# Mutational analysis of a minibinder against a blue copper domain protein

The target was a blue (type 1) copper domain-containing protein from Actinomycetota.

Target sequence: MLVVLLLAGCAPAPPGTPVTGPATAGPDTAPSSPHTSAPAAVEVHLTCTTGNPDAPCVFRPADVSIRAGGTVRWVNDDATYHTVTSTGSLARRVPDGRFNAILDTVGATFTYTFTRPGGYPYYCQPHAEFMTGTVHVL

Starting binder sequence: MTVKEFAKILKKEFPDAKFYLQKQTNTNDYNLSIDFPEENIRVFVSAKGYVGIFKGKDLLEFTFEELSEESLEELIKIIKEVKEQ

This is the structural model for those sequences.
Amino acid sequence: MLVVLLLAGCAPAPPGTPVTGPATAGPDTAPSSPHTSAPAAVEVHLTCTTGNPDAPCVFRPADVSIRAGGTVRWVNDDATYHTVTSTGSLARRVPDGRFNAILDTVGATFTYTFTRPGGYPYYCQPHAEFMTGTVHVL
Amino acid sequence: MTVKEFAKILKKEFPDAKFYLQKQTNTNDYNLSIDFPEENIRVFVSAKGYVGIFKGKDLLEFTFEELSEESLEELIKIIKEVKEQ
């Protein structure tokens, strides 16, 4: 299993539940080389192949937790037009200007480093009513 | 035409709607979101011509080949039709 904590080993991740992805083996052991630079980013995948008509597109996983200074990488798994758009509130889903990245091709990526603890909700603008997520910075 | 030019004309057509013109972080383009709170309508328009329109939870999506006077008039017509539903 080459996947970080974003893979739940085929088990679905319920909403609001931490993903049961594989434990990071040897977390006190540095990755292969850059011991003073960026750790591996936590990945979030964008997909419209959910099979759920109430949420045809999702951020997977919708909730992630990272330490301050950590990085999230969003990866578009399909050709559908998506954005990763920050908001102050998932209740209103209005852009707050922190980030607004377009991911409109297969394999497109967006990477963002979070420096301050807190909750950082975000959504996909064209899919605003069902495609949301949150980065929890500890 | 640009998303900014779309926004100017759409504001004249729908003066009571709320317009959000936002620069993309990873391009020099802008996206436009338009909220019609009384009708529970949300419209998204991209610089590449991708359009999403919600009425409540019902989503209508399509793509114009380009942003033009013709696509703008079509968008206005579609929004008016959705508002009547």
């Amino acid at each position: 299993m080459l996947v970080v904590l974003l893979l739940a080993g085929c088990a679905p991740a319920p909403p609001g539940t931490p993903v049961t992805g594989p434990a990071t083996a040897g977390p006190d052991t540095a990755p292969s080389s850059p011991h003073t630079s960026a750790p591996a980013a936590v990945e979030v995948h964008l997909t419209c192949t959910t099979g759920n008509p109430d949420a045809p597109c999702v951020f997977r996983p919708a909730d992630v937790s990272i330490r301050a200074g950590g990085t999230v990488r969003w990866v578009n798994d399909d050709a559908t037009y998506h954005t990763v758009t920050s908001t102050g509130s998932l209740a209103r889903r209005v852009p707050d200007g922190r980030f607004n990245a377009i991911l409109d091709t297969v394999g497109a990526t967006f990477t963002y480093t979070f420096t301050r603890p807190g909750g950082y909700p975000y959504y996909c603008q064209p899919h605003a009513e069902f495609m949301t997520g949150t980065v929890h910075v500890l | 035409m640009t998303v900014k030019e779309f926004a100017k004309i759409l504001k004249k057509e729908f003066p009571d709607a709320k317009f959000y013109l936002q620069k993309q972080t990873n391009t020099n383009d802008y996206n436009l979101s338009i909220d019609f709170p009384e009708e529970n309508i949300r419209v998204f328009v991209s610089a590449k011509g991708y359009v999403g329109i919600f009425k409540g939870k019902d989503l209508l999506e399509f793509t114009f080949e380009e942003l033009s006077e013709e696509s703008l008039e079509e968008l206005i017509k579609i929004i008016k039709e959705v508002k009547e539903q």

All structures and outcomes reported here were predicted by a structural model and remain experimentally unverified.

## 1. Q22R and R42I

In the binder, Q22 (strand 1) rested against target P95, while R42 (strand 3) hydrogen-bonded to the backbone of target R92 and R93 and formed a salt bridge with E129. Together, Q22R and R42I were predicted to be detrimental to binding. No reliable complex emerged, possibly because the polar links of R42 were lost.

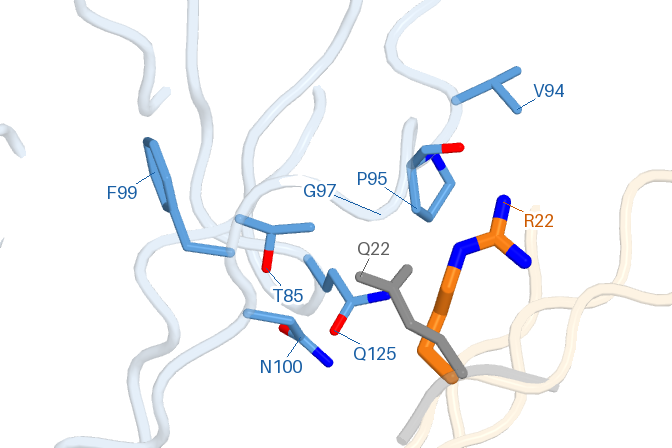
Q22R overlaid on the earlier pose near target P95 and N100, with the old side chain gray, the new one orange and target residues blue. Each close-up shows one of several predicted models, with close polar atoms joined by dashes; the text goes by what most predictions agree on, which may be fewer bonds.

## 2. E61D

Binder E61 (strand 5) hydrogen-bonded to target H127. E61D weakened predicted binding and left the binder's placement uncertain. Aspartate keeps the charge but is one methylene shorter, so reach probably mattered.

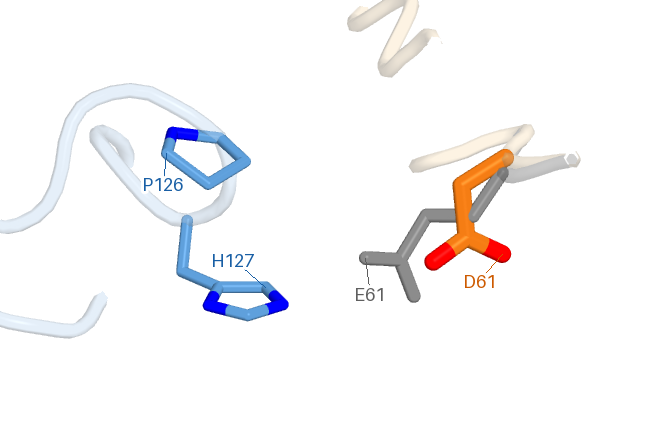
E61D overlaid on the earlier pose beside target P126 and H127.

## 3. N26V

The binder was changed by N26V, at a loop residue that touched target A101 and hydrogen-bonded to the I102 backbone. Essentially no net effect on binding was predicted. Valine made no persistent contact, but the binder's K23 backbone gained a hydrogen bond to target N100, perhaps compensating. The starting sequence remained the working design.

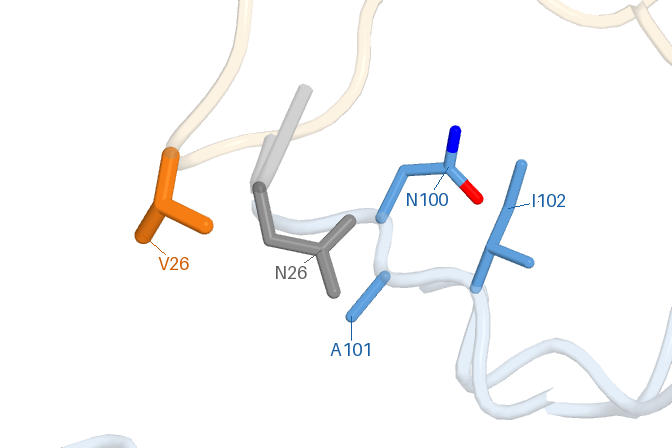
N26V with target N100, A101 and I102.

## 4. Q24E

Binder loop residue Q24 lay against target I102. With Q24E, binding was expected to be far better, and the mutation was retained. Glutamate kept that contact, while target N100 gained a hydrogen bond with the binder's K23 backbone and packing from T25. The loop may have seated more closely, although the same K23 bond had accompanied N26V without net benefit.

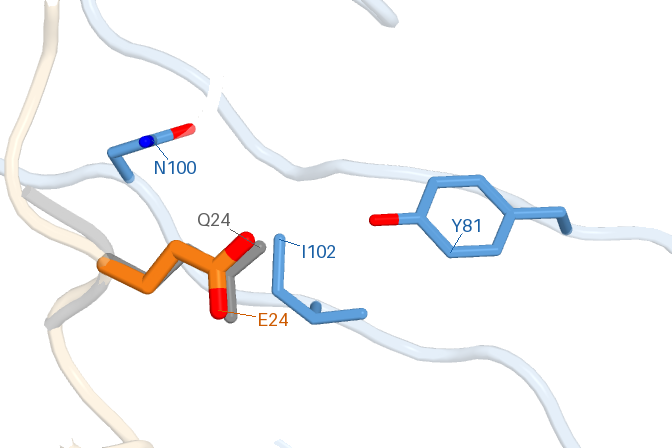
Q24E with target Y81, N100 and I102.

## 5. N31T, D35L, E38K and Y50Q

On binder strand 2, N31 hydrogen-bonded to target N100 and Q125, and D35 grazed target V94. Binder E38 (loop) had no stable partner, and Y50 (strand 4) contacted target Y81 and P126. Applied to the working design, N31T, D35L, E38K and Y50Q were predicted to be beneficial for binding, and all were carried forward.

In a shifted pose, T31 kept both partners and added target I102, L35 packed against target V94, Q50 retained target Y81, and K38 stayed free. Binder Y20 gained a hydrogen bond to target R92, as did Q22 to target G97 and N100, while binder N26 lost its contacts and T25 its packing on N100. Leucine plausibly suited the nonpolar valine better than aspartate had, but no mutation was tested alone.

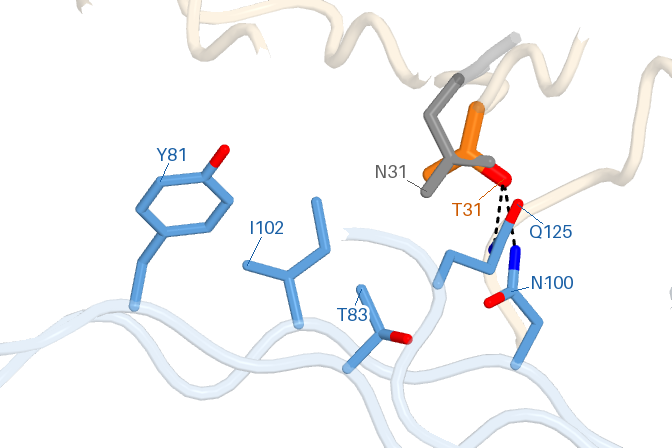
N31T with target N100, I102 and Q125.

## 6. S46R, V51L, L59R and E61Q

Binder S46 (strand 3) brushed target I102, V51 (strand 4) made no lasting contact, and L59 and E61 (strand 5) engaged target F130 and H127, respectively. S46R, V51L, L59R and E61Q greatly weakened modelled binding. The binder moved, and R46 formed a salt bridge with target D104, but both strand 5 contacts disappeared, along with the recently gained bonds of binder Y20 and Q22. These losses probably outweighed the new ion pair.

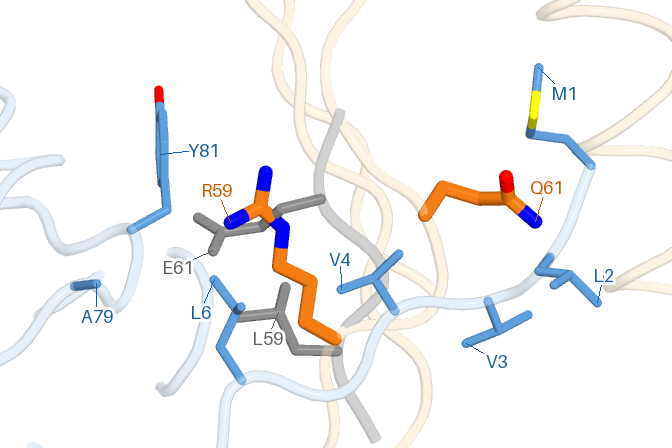
L59R and E61Q near target A79 and Y81, with the previous binder overlaid on the new pose.

## 7. S46T, Q50R, F54S and L59V

The binder was changed by S46T, Q50R, F54S and L59V. The original residues had respectively grazed target I102, touched Y81, covered H127, E129 and F130 from strand 4, and touched F130. What followed was a large predicted impairment of binding. R50 and V59 kept their partners in an altered pose, but S54 only skimmed target P126, and binder Y20 and Q22 again lost hydrogen bonds. Removal of the aromatic ring was a plausible contributor.

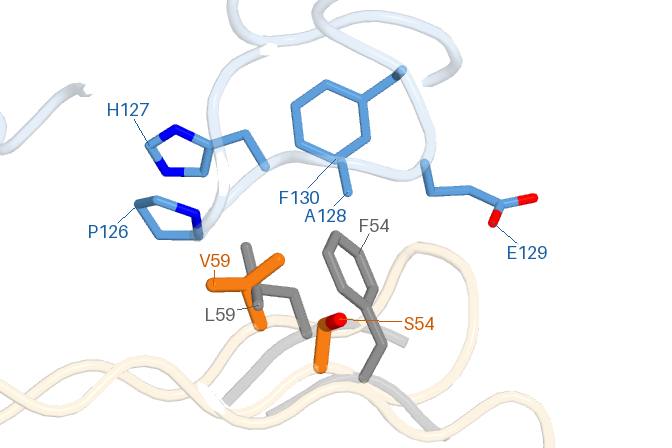
L59V and F54S with target P126, H127, E129 and F130.

## 8. K23R

Binder K23 (strand 1) bonded to target N100 through its backbone. With K23R, predicted binding was far poorer. That bond persisted, and binder E24 even gained contacts with target A101 and I102, so the contacts did not explain the result.

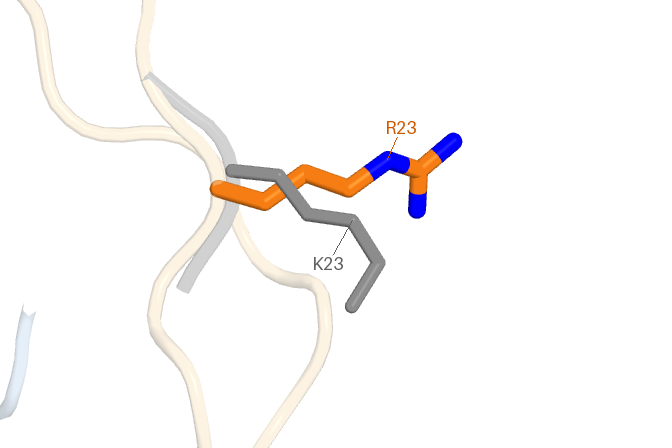
K23R, with the previous binder overlaid on the new pose and no target residue close enough to show.

## 9. R42L

Besides making its polar links, binder R42 lay against target R93 and A128. R42L was predicted to be highly detrimental to binding, and no dependable pose was found. Leucine's side chain can form neither hydrogen bonds nor a salt bridge, which apparently mattered more than relieving the like-charge approach to target R93.

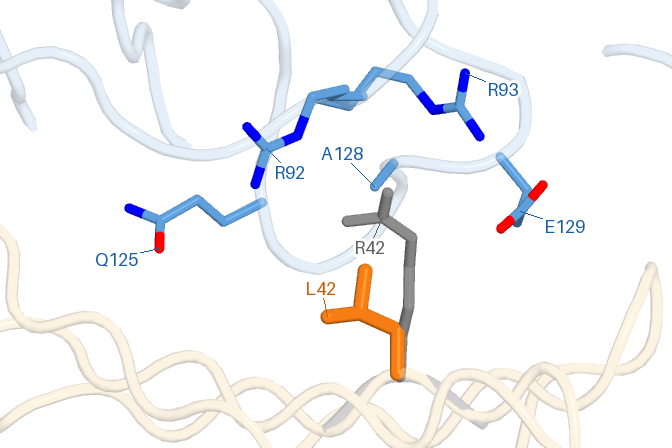
R42L overlaid on the earlier pose near target R92, R93 and E129.

## 10. D29N and G52A

Neither binder D29 (loop) nor G52 (strand 4) consistently touched the target. D29N with G52A improved computed binding, and both entered the working design. A52 now met target P126 and N29 remained free, while binder T25 and F44 lost contact with target F110 and T83, respectively. The added methyl group may have filled a small gap, although a contribution from D29N could not be excluded.

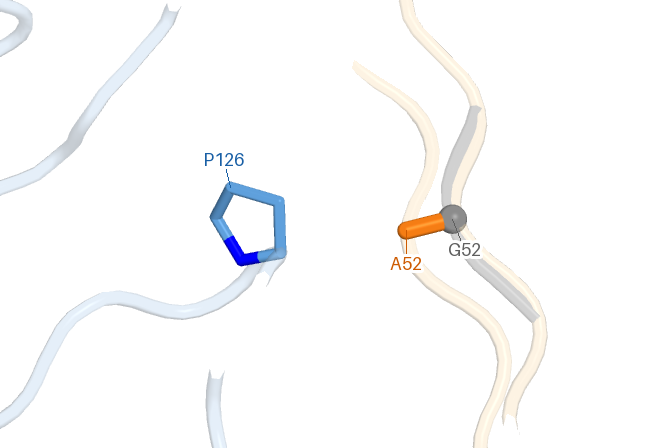
G52A beside target P126, with the previous binder overlaid on the new pose.

## 11. Q22S and T31Y

The binder was changed by Q22S and T31Y. Q22 had engaged target P95, G97 and N100, and T31 had hydrogen-bonded to target N100 and Q125. Severe impairment of binding was predicted, with no well-defined complex. Serine may have been too short to reach G97, or tyrosine too bulky for its site.

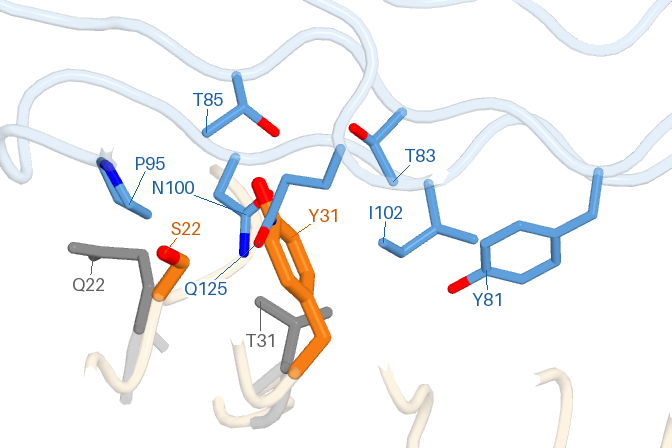
T31Y and Q22S overlaid on the earlier pose near target P95, N100 and Q125.

## 12. K4I, L21G, Q22T and K23L

Binder K4 (helix 1) and L21 (strand 1) lacked stable target contacts, whereas Q22 and K23 both made backbone hydrogen bonds to target N100. With K4I, L21G, Q22T and K23L, binding was expected to be much poorer. The mutant could not be placed reliably. Three consecutive substitutions, including a flexible glycine, may have destabilized the strand facing N100.

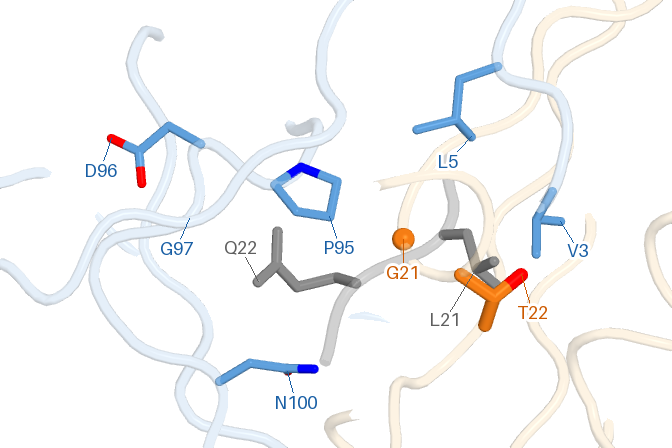
Q22T and L21G overlaid on the earlier pose near target P95, G97 and N100.

## 13. K4T

Binder K4 lay in the helix, without a regular target partner. On its own, K4T was predicted to be strongly detrimental to binding, and the pose became uncertain. No lost side-chain contact accounted for this, though threonine's low helix propensity might have disturbed the fold.

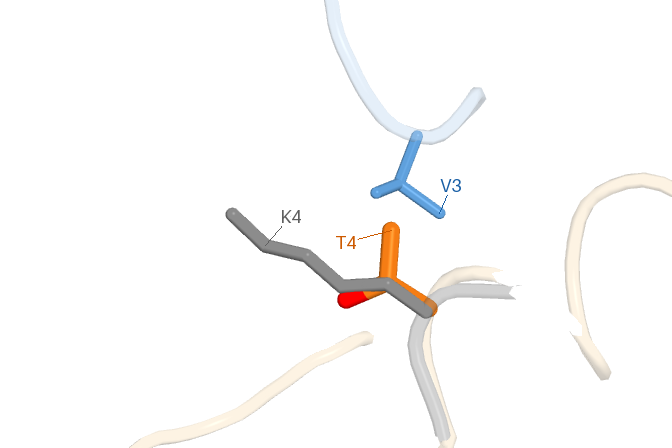
K4T overlaid on the earlier pose near target V3.

## 14. R42W

Binder R42 linked the backbone of target R92 and R93 to target E129. R42W sharply weakened predicted binding and yielded no trustworthy complex. As with isoleucine and leucine, hydrophobic bulk seemed unable to replace arginine's charged, hydrogen-bonding tip.

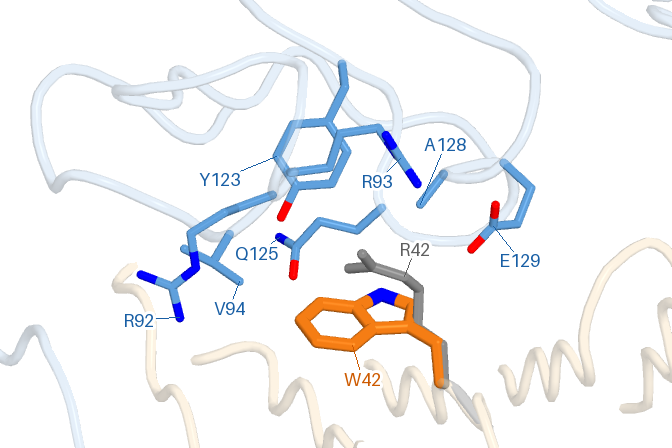
R42W overlaid on the earlier pose near target R92, R93 and E129.

## 15. S33Y, F44Y, A52M and F54Q

The binder was changed by S33Y, F44Y, A52M and F54Q. S33 (strand 2) had hydrogen-bonded to target Q125, and F44 (strand 3) had contacted target Y81, Q125 and P126. A52 had touched target P126, and F54 target H127, E129 and F130. A large impairment of modelled binding followed.

All four new residues found partners, but the pose shifted, Q54 abandoned the phenylalanine's patch, and binder Q22 and K23 lost their backbone bonds to target N100. The enlarged side chains may have pushed the sheet out of position.

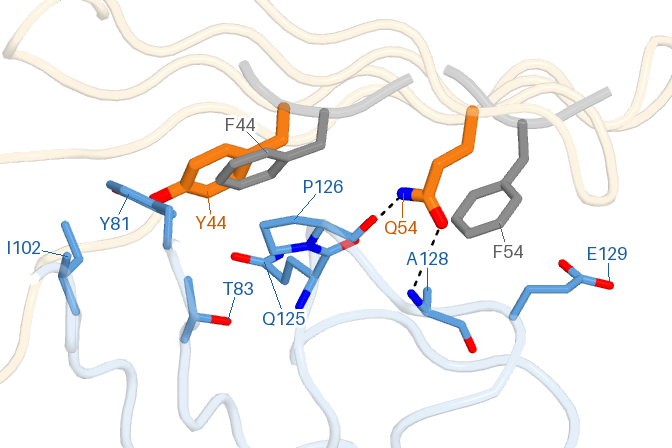
F54Q and F44Y with target Y81, T83, Q125, P126 and A128.

## 16. F19V and E61D

Binder F19 (strand 1) had no persistent target contact, and E61 bonded to target H127. With F19V and E61D, binding was predicted to be poorer. Neither new residue engaged the target, and binder S46 and L59 lost their packing against target Y81 and F130, respectively. This again suggested that aspartate was too short, although F19V may have contributed.

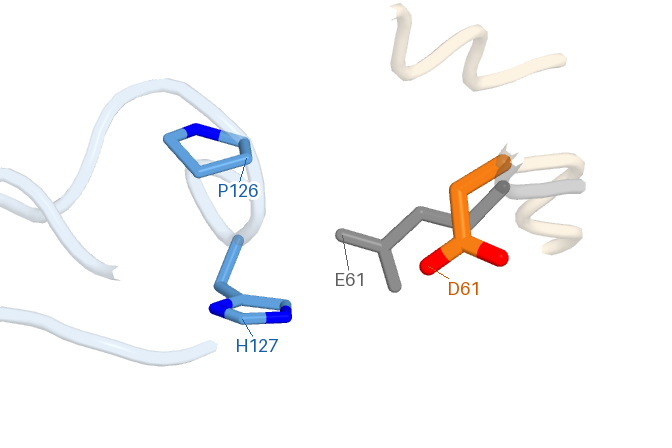
E61D with target P126 and H127.

## Final design and interface preferences

The best design carried Q24E, D29N, N31T, D35L, E38K, Y50Q and G52A. Its interface was modelled with confidence, and it was predicted to bind far better than the starting binder.

Final binder sequence: MTVKEFAKILKKEFPDAKFYLQKETNTNNYTLSILFPKENIRVFVSAKGQVAIFKGKDLLEFTFEELSEESLEELIKIIKEVKEQ

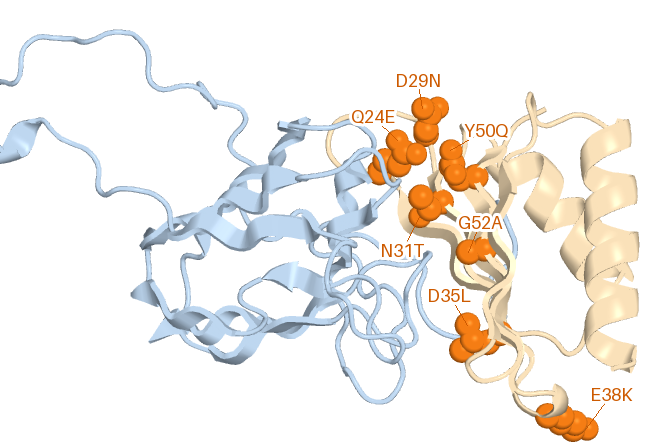
The final complex, with the target pale blue, the binder pale orange and side chains differing from the start as orange spheres.

The predictions favored a binder sheet combining polar anchors with closely fitted packing. Binder residues 22 to 25 held target N100 through backbone hydrogen bonds, with glutamine at 22 and glutamate at 24, the latter giving the only gain traced to a single mutation. Small hydroxyl residues at 31 and 33 bonded to target Q125. Arginine at 42 reached the target R92 and R93 backbone and E129, glutamate at 61 reached target H127, and K48, never varied, paired with target D104.

For packing, the favored design placed Y20 and L35 against target V94, F44 and a small A52 against target P126, and F54 and L59 against target F130, although none of these was tested alone. The predictions disfavored hydrophobic residues at binder position 42, a shorter acid at 61, and combinations that replaced Q22 or F54 or crowded the sheet. They also favored keeping lysine at 4 and 23, indicating that a side chain without target contacts was not necessarily free to change.